The target is the CRISPR-associated endonuclease Cas2 from Halomonas: MAVTGVNWLVCYDIRDSRRLRRVHRCCRHWGMPLQRSVFACALKAEDLGVMIEELRSLMDEGEDDVRLYPIEDLANAIIQGTTRLPLMVESLIRMQQQGIVDDDREPEG

The starting binder is a nanobody: QVQLQESGGGLVQAGGSLRLSCAASGRLSDIITVGWFRQAPGKEREFVAAVILYRDFTYNADSVKGRFTISRDNAKNTVSLQMNSLKPEDTAVYYCAAGLKPSARSEIFNYWGQGTQVTVSS

Here is the predicted structure of the unmutated complex.
Amino acid sequence: MAVTGVNWLVCYDIRDSRRLRRVHRCCRHWGMPLQRSVFACALKAEDLGVMIEELRSLMDEGEDDVRLYPIEDLANAIIQGTTRLPLMVESLIRMQQQGIVDDDREPEG
Amino acid sequence: QVQLQESGGGLVQAGGSLRLSCAASGRLSDIITVGWFRQAPGKEREFVAAVILYRDFTYNADSVKGRFTISRDNAKNTVSLQMNSLKPEDTAVYYCAAGLKPSARSEIFNYWGQGTQVTVSS
Repeated sequence: MAVTGVNWLVCYDIRDSRRLRRVHRCCRHWGMPLQRSVFACALKAEDLGVMIEELRSLMDEGEDDVRLYPIEDLANAIIQGTTRLPLMVESLIRMQQQGIVDDDREPEG
Repeated sequence: QVQLQESGGGLVQAGGSLRLSCAASGRLSDIITVGWFRQAPGKEREFVAAVILYRDFTYNADSVKGRFTISRDNAKNTVSLQMNSLKPEDTAVYYCAAGLKPSARSEIFNYWGQGTQVTVSS
């Protein structure tokens, strides 16, 4: 009945481009992109365990870095700066409401 | 919408095996996870096993690891649960479920079959 709000930040640094795409795709199914290589997830314990196992299967533990940080929520986040999108028009688009576009370039299905 | 149809349930002696199948039809393009839940009389529905379809990642509840194997046949849009070394405590109605995001929690799954009875006699 109760829905838990965002309580995890998932951050990664993946050294291989193929593995990076797979990790990014995994994170897109589990959470919301906050910024490059950082996702916010709302996860109960059962699902956290599944996500950790999936991420481990996608990464190379010798080269890659995946970190999951517990957080209380995002309500008090302070966001500063301009968008860092690849296009010059990016500054027109962002910041205000939903629909912030980031470096998510994977093709849709 | 999505329809799920289970088959393969029945009565089996402890130590035996059964194979359940789940056939999916309808609009399948948005389905991310297909899995199995079970419910014994008087108990809450519990997660058994699932497969995340975009890379065939499978995961199982601890109580069935090593005994149950989930697999899928892309050509037939079916997901199967091979159940080996069955125990009386595996007796339950088994439900196929499909969801739009990965999970092991029943409330996250959007589509459900009608269930198939598995009874393991001692």

Numbering runs sequentially along each chain rather than following an antibody scheme. All structures and outcomes here are computed predictions, untested by experiment.

The nanobody sits on a mostly helical face of Cas2. Its CDR1 residue Ile32 rests on target His29. CDR2 spans the target's Arg25 to His29 and Val50 to Leu58, while framework Lys65 forms a salt bridge with target Glu53. CDR3 meets the target's His29, Trp30, Lys44, Glu46 and Asp47. Each variant changes the binder and is compared with the template, the best design up to that point.

## Variant 1

In CDR2, Tyr54 lies against target Arg25, Cys26 and His29 and hydrogen-bonds to Glu54. In CDR3, Ser103 hydrogen-bonds to target Asp47. How does Tyr54Lys + Ser103Asp stack up against the template on predicted binding?

Result: Far behind it, with no reliable placement on the target. Losing the ring and putting a negative charge beside target Asp47 could each be costly, but the pair cannot be separated.

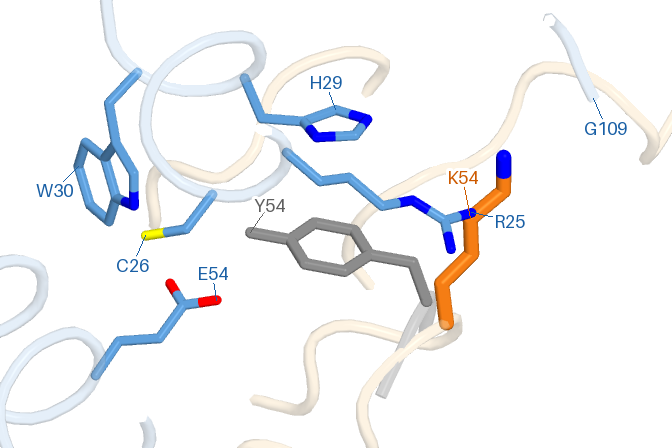
Tyr54Lys laid onto the template's pose near target Arg25, His29 and Glu54, with the old side chain gray, the new one orange and target residues blue. Here and below, any dashes link polar atoms that lie close in one sampled model; only those that persist from model to model count as bonds in the text.

## Variant 2

Ala104 in CDR3 hydrogen-bonds through its backbone to target Asp47. Is predicted binding diminished in the Ala104Ile variant?

Result: No; it is enhanced, and this becomes the template. Ile104 keeps the backbone bond and reaches target Glu46 and Val50, probably covering surface that alanine leaves bare. Elsewhere, binder Tyr54 settles against target Glu54 and binder Tyr59 against Glu53, while binder Arg55 leaves Leu58.

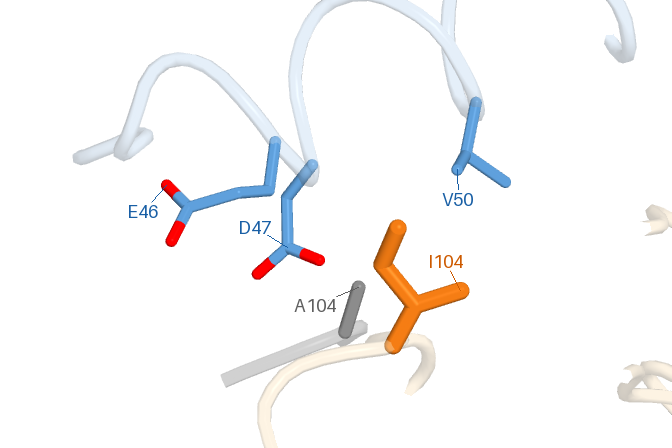
Ala104Ile with target Glu46, Asp47 and Val50.

## Variant 3

Binder Tyr54 touches target Arg25, Cys26, His29 and Glu54, and its CDR2 neighbor Phe57 lies across target Glu53, Glu54 and Ser57. Is Tyr54Asn + Phe57Ser expected to weaken or strengthen the association?

Result: It is predicted to weaken it greatly, leaving no trustworthy pose. Small polar side chains probably cannot replace the broad surfaces of the rings, though each change's share is unknown.

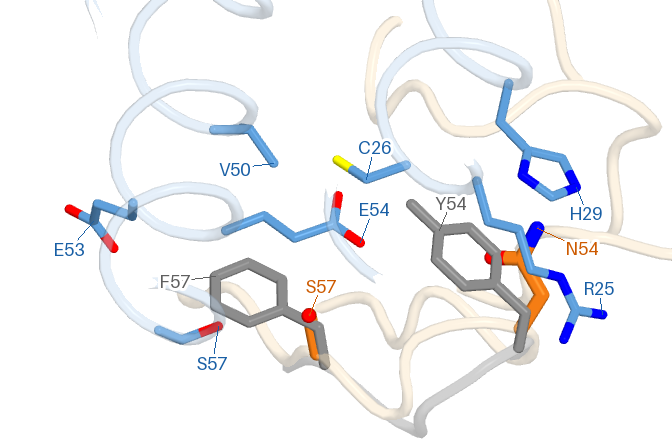
Tyr54Asn + Phe57Ser laid onto the template's pose near target His29, Glu53 and Glu54.

## Variant 4

Binder Phe57 covers an acidic stretch of target helix at Glu53, Glu54 and Ser57. Does Phe57Arg lose or gain predicted affinity?

Result: It loses a great deal, and its position on Cas2 becomes uncertain. Although arginine complements glutamate in charge, this spot seems to favor a flat, nonpolar ring lying over the side-chain carbons.

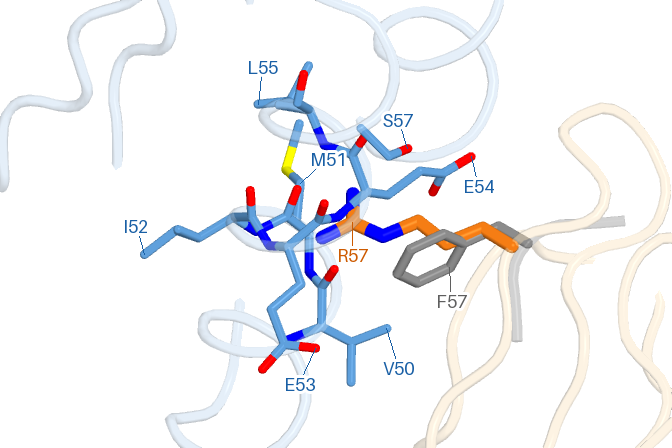
Phe57Arg laid onto the template's pose near target Val50, Glu53, Glu54 and Ser57.

## Variant 5

Lysine offers a slimmer positive side chain where binder Phe57 meets target Glu53, Glu54 and Ser57. Is Phe57Lys a better, worse or equivalent binder in the prediction?

Result: A much worse predicted binder, with no dependable pose. Exposed salt bridges often yield little because water competes for the charges, and lysine probably cannot repay the lost ring packing.

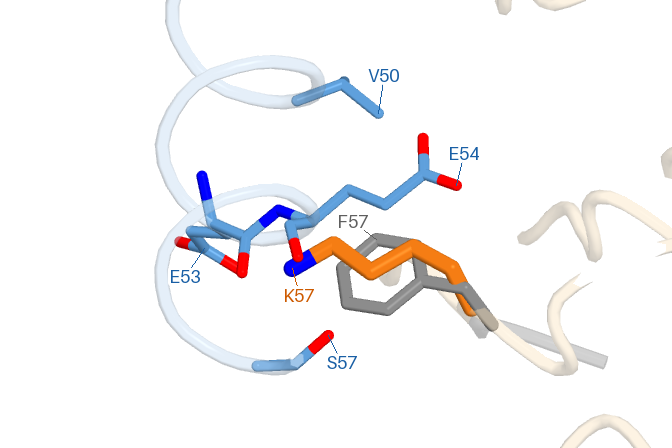
Phe57Lys laid onto the template's pose near target Glu53, Glu54 and Ser57.

## Variant 6

Asparagine puts a short, neutral amide where binder Phe57 contacts target Glu53, Glu54 and Ser57. Does Phe57Asn disrupt the modelled association?

Result: Yes, severely; no convincing complex emerges. Since neutral and positive replacements both fare badly, the missing ring is the likeliest common cause.

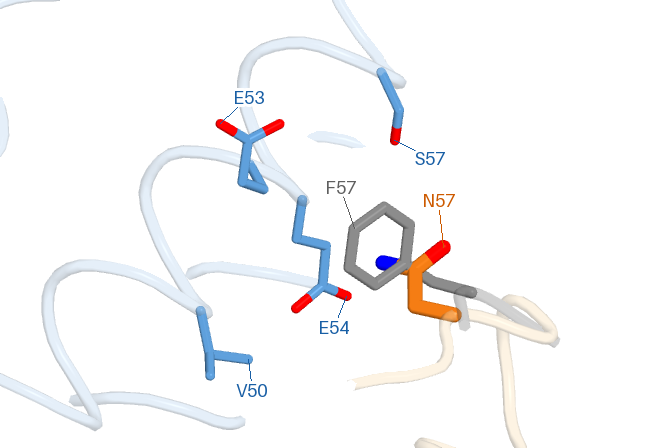
Phe57Asn with target Val50, Glu53, Glu54 and Ser57.

## Variant 7

In the current template, CDR2's Arg55 touches the like-charged target Arg22, and CDR3's Pro102 nestles against target His29 and Trp30. How does Arg55Pro + Pro102Leu compare with the template on predicted binding?

Result: It falls far behind and cannot be placed reliably. Adding a proline to one loop and removing one from another may reshape both, but neither change is isolated.

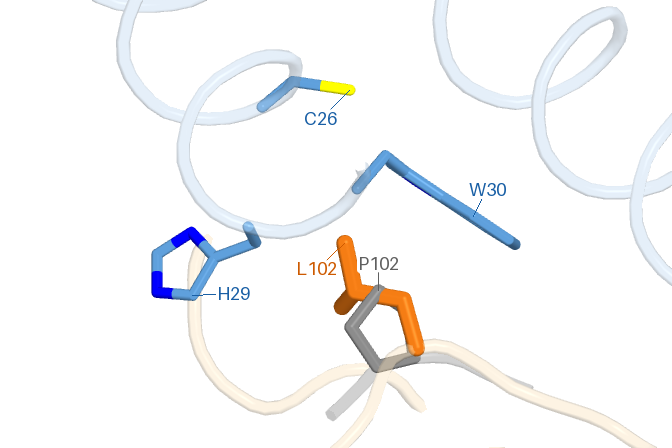
Pro102Leu laid onto the template's pose near target Cys26, His29 and Trp30.

## Variant 8

Arg105 in CDR3 runs along target Lys44, Glu46 and Asp47, its charge close to the lysine's. Is predicted binding diminished by Arg105Tyr?

Result: Yes, sharply, and the pose is uncertain. A flexible, positive side chain may suit the acidic residues well enough to outweigh repulsion from the lysine.

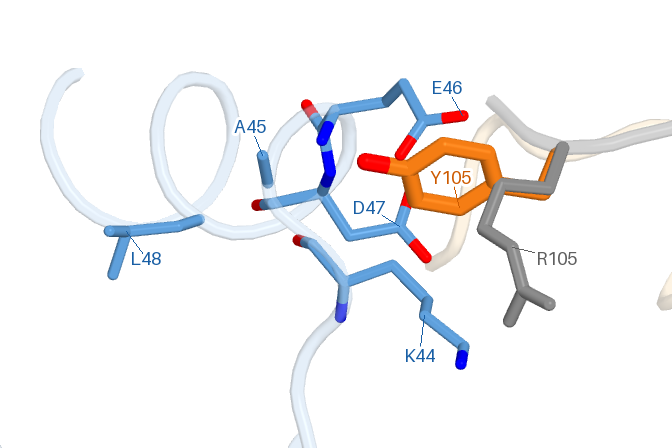
Arg105Tyr laid onto the template's pose near target Lys44, Glu46 and Asp47.

## Variant 9

Binder Tyr54 contacts target Arg25, Cys26 and His29 and hydrogen-bonds to Glu54, which binder Phe57 covers along with Glu53 and Ser57. Should Tyr54Leu + Phe57Tyr weaken or strengthen the modelled association?

Result: It weakens it greatly in the prediction, with no credible pose. Leucine lacks the ring and hydroxyl at binder position 54, which may be enough; this pair cannot show whether position 57 tolerates tyrosine.

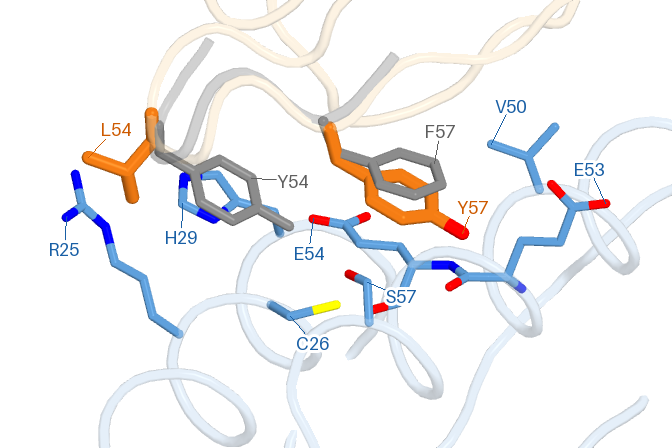
Tyr54Leu + Phe57Tyr laid onto the template's pose near target His29, Glu53 and Glu54.

## Variant 10

Binder Tyr54 bridges target helices, with Arg25, Cys26 and His29 on one side and Glu54 on the other. Does Tyr54Val lose or gain computed affinity?

Result: It loses heavily. Val54 still touches target Arg25 and His29 but no longer Cys26 or Glu54. Binder Arg55 moves from target Arg22 to Leu58 and a salt bridge with Glu54, which apparently cannot make up for tyrosine's reach and hydrogen bond.

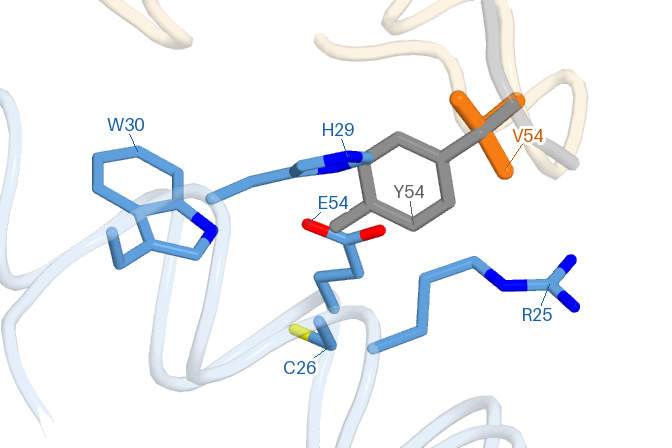
Tyr54Val with target Arg25, Cys26, His29 and Glu54.

## Variant 11

The template's Arg55 rests against target Arg22, positive beside positive. Is Arg55Asp predicted to be a better, worse or equivalent binder?

Result: A far worse one, with no well-defined pose. Aspartate might pair with target Arg22, but target Glu54 is also nearby and may repel it.

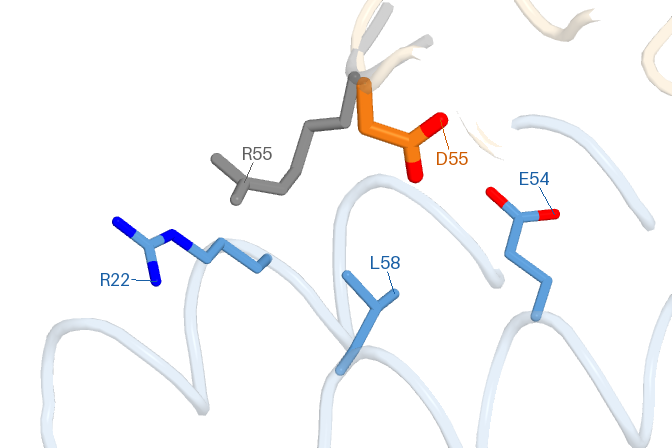
Arg55Asp laid onto the template's pose near target Arg22, Glu54 and Leu58.

## Variant 12

CDR1's Ile32 touches target His29, and CDR2's Phe57 covers target Glu53, Glu54 and Ser57. Does Ile32Leu + Phe57Leu disrupt the predicted association?

Result: Yes, badly, and no pose can be trusted. This fits a need for a ring at binder position 57, beyond simple hydrophobicity, although Ile32Leu could also be responsible.

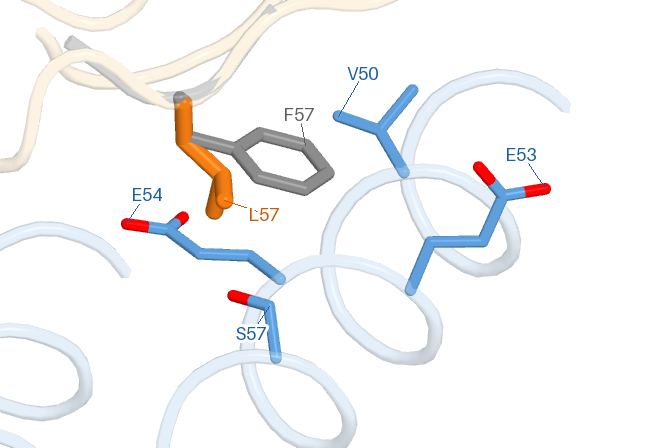
Phe57Leu laid onto the template's pose near target Glu53, Glu54 and Ser57.

## Variant 13

CDR2's Ile52 only grazes target Trp30, Val50 and Glu54, and CDR3's Asn110 makes no lasting target contact. How does Ile52Leu + Asn110Asp measure up to the template on predicted binding?

Result: Ahead of it, so both changes join the template. Leu52 grazes the same residues and Asp110 stays clear, but binder Tyr54 gains a hydrogen bond to target Trp30. The benefit may be indirect and cannot be assigned to either change.

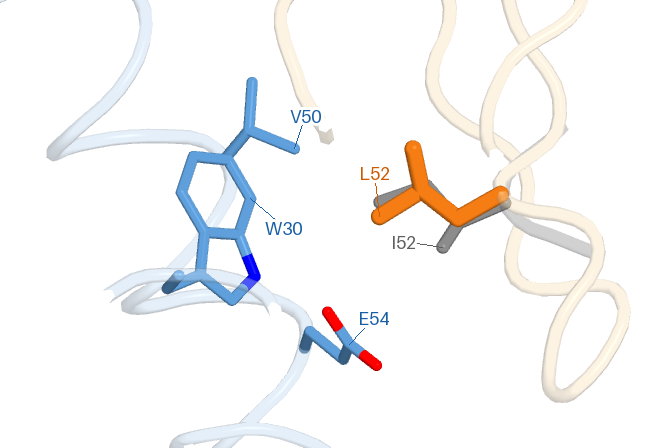
Ile52Leu with target Trp30, Val50 and Glu54.

## Variant 14

Ser106 in CDR3 has no persistent contact with Cas2. Is computed binding diminished in the Ser106Pro variant?

Result: No, it is essentially undiminished, and the template is unchanged. Pro106 also stays off the target, and the loop seems to tolerate its stiffer backbone.

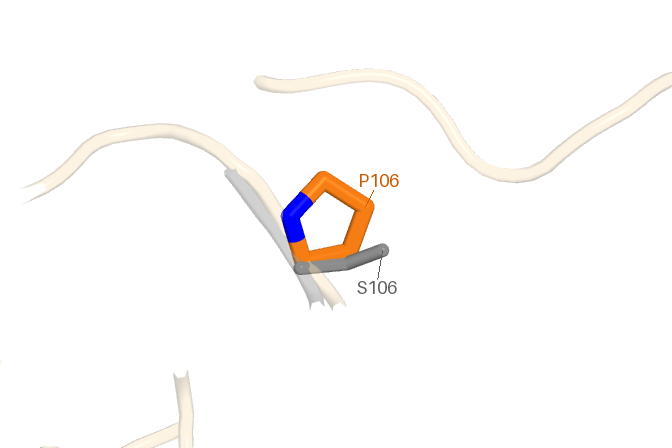
Ser106Pro, with no target residue close enough to be drawn.

## Variant 15

Tyr59 in CDR2 leans on target Val50 and Glu53. Does Tyr59Ile weaken or strengthen the predicted association?

Result: It does neither appreciably, so Tyr59 stays. Ile59 keeps target Val50 but loses Glu53, while binder Arg55 picks up contact with target Glu54. Nonpolar contact with the valine may be all this position needs.

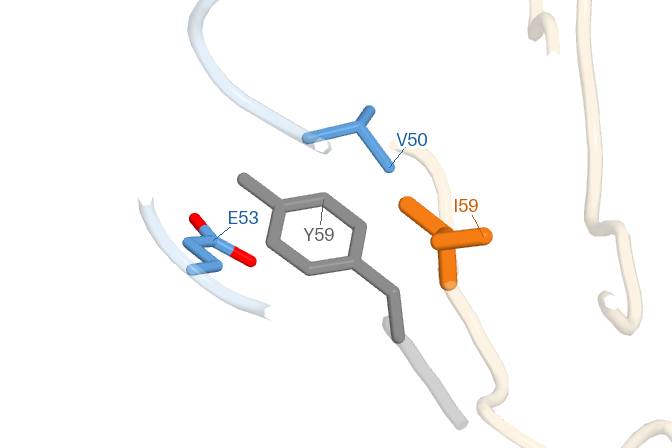
Tyr59Ile with target Val50 and Glu53.

## Variant 16

In the current template, binder Arg55 hydrogen-bonds to target Ser57 and touches Leu58. Does Arg55Ser lose or gain predicted affinity?

Result: It gains, and becomes the template. Ser55 trades those contacts for a hydrogen bond to target Glu54, and binder Tyr54 regains contact with target Arg25. A small, neutral hydroxyl probably suits a spot flanked by opposite charges, the target's Arg22 and Glu54.

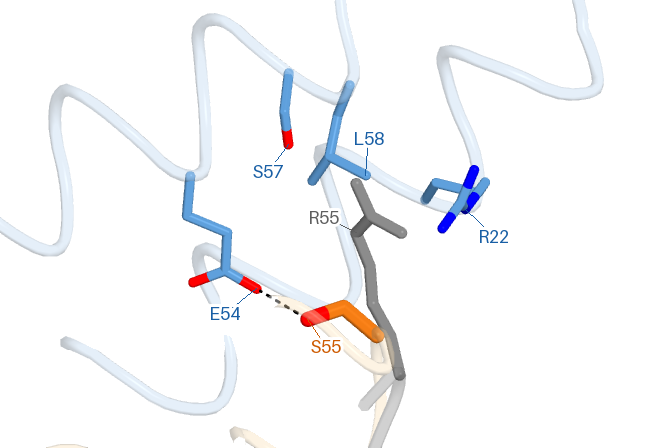
Arg55Ser with target Arg22, Glu54, Ser57 and Leu58.

## Variant 17

Binder Tyr54 now touches target Arg25, Cys26, His29 and Glu54, and hydrogen-bonds to Trp30 and Glu54. Is Tyr54Leu a better, worse or equivalent binder as modelled?

Result: A worse predicted binder, and the pose shifts. Leu54 retains only target Arg25 and His29. Binder Leu52 meets target Glu54 and binder Arg105 forms a salt bridge with Asp47, but these seemingly do not replace tyrosine's ring and hydroxyl.

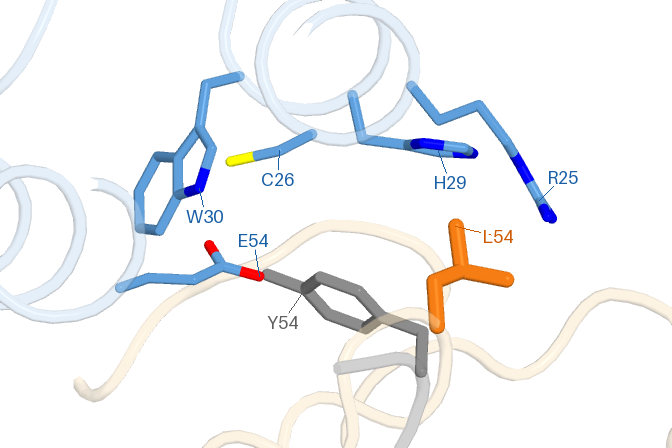
Tyr54Leu with target Arg25, His29, Trp30 and Glu54.

## Variant 18

Binder Ser55 hydrogen-bonds to target Glu54. Does Ser55Asp disrupt the computed association?

Result: Yes, drastically, with no reliable pose remaining. As with Arg55Asp, repulsion from that glutamate is the likely cause.

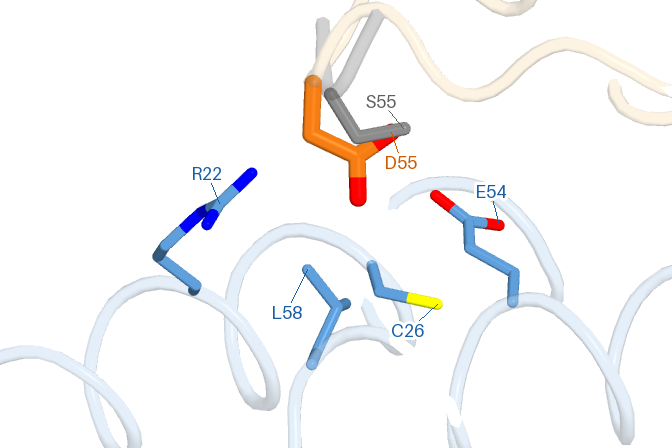
Ser55Asp laid onto the template's pose near target Arg22 and Glu54.

## The final design

The best design overall is variant 16, carrying Ile52Leu + Arg55Ser + Ala104Ile + Asn110Asp. It is predicted to bind far better than the starting nanobody, with a confidently modelled interface.

Its sequence is: QVQLQESGGGLVQAGGSLRLSCAASGRLSDIITVGWFRQAPGKEREFVAAVLLYSDFTYNADSVKGRFTISRDNAKNTVSLQMNSLKPEDTAVYYCAAGLKPSIRSEIFDYWGQGTQVTVSS

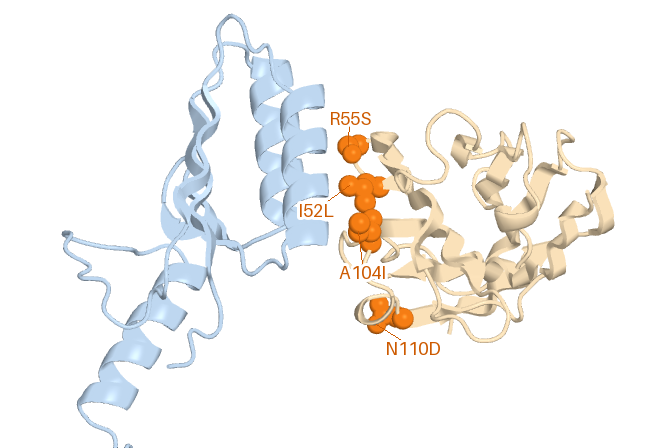
The whole final complex, with the target pale blue, the binder pale orange and side chains that differ from the start as orange spheres.

On this face of Cas2, the predictions favor an aromatic pair in CDR2. Binder Tyr54 lies against target Arg25, Cys26 and His29 while hydrogen-bonding to Trp30 and Glu54, and binder Phe57 covers target Glu53, Glu54 and Ser57. Between them, binder position 55 does best with a small, neutral hydrogen-bond donor. Binder position 59 accepts either tyrosine or isoleucine against target Val50.

In CDR3, the predictions favor a larger nonpolar side chain, isoleucine, at position 104 against target Glu46 and Val50, and arginine over tyrosine at 105 beside target Asp47. Binder Ile32, Pro102 and Ser103 also contact the target but are never changed alone, so their requirements remain open. Binder Leu52 and Asp110 are supported only as a pair.

The predictions argue against aliphatic replacements for binder Tyr54, charged or small polar replacements for Phe57, and aspartate at position 55. Above all, they discourage giving up a well-seated ring merely to match a nearby charge on the target.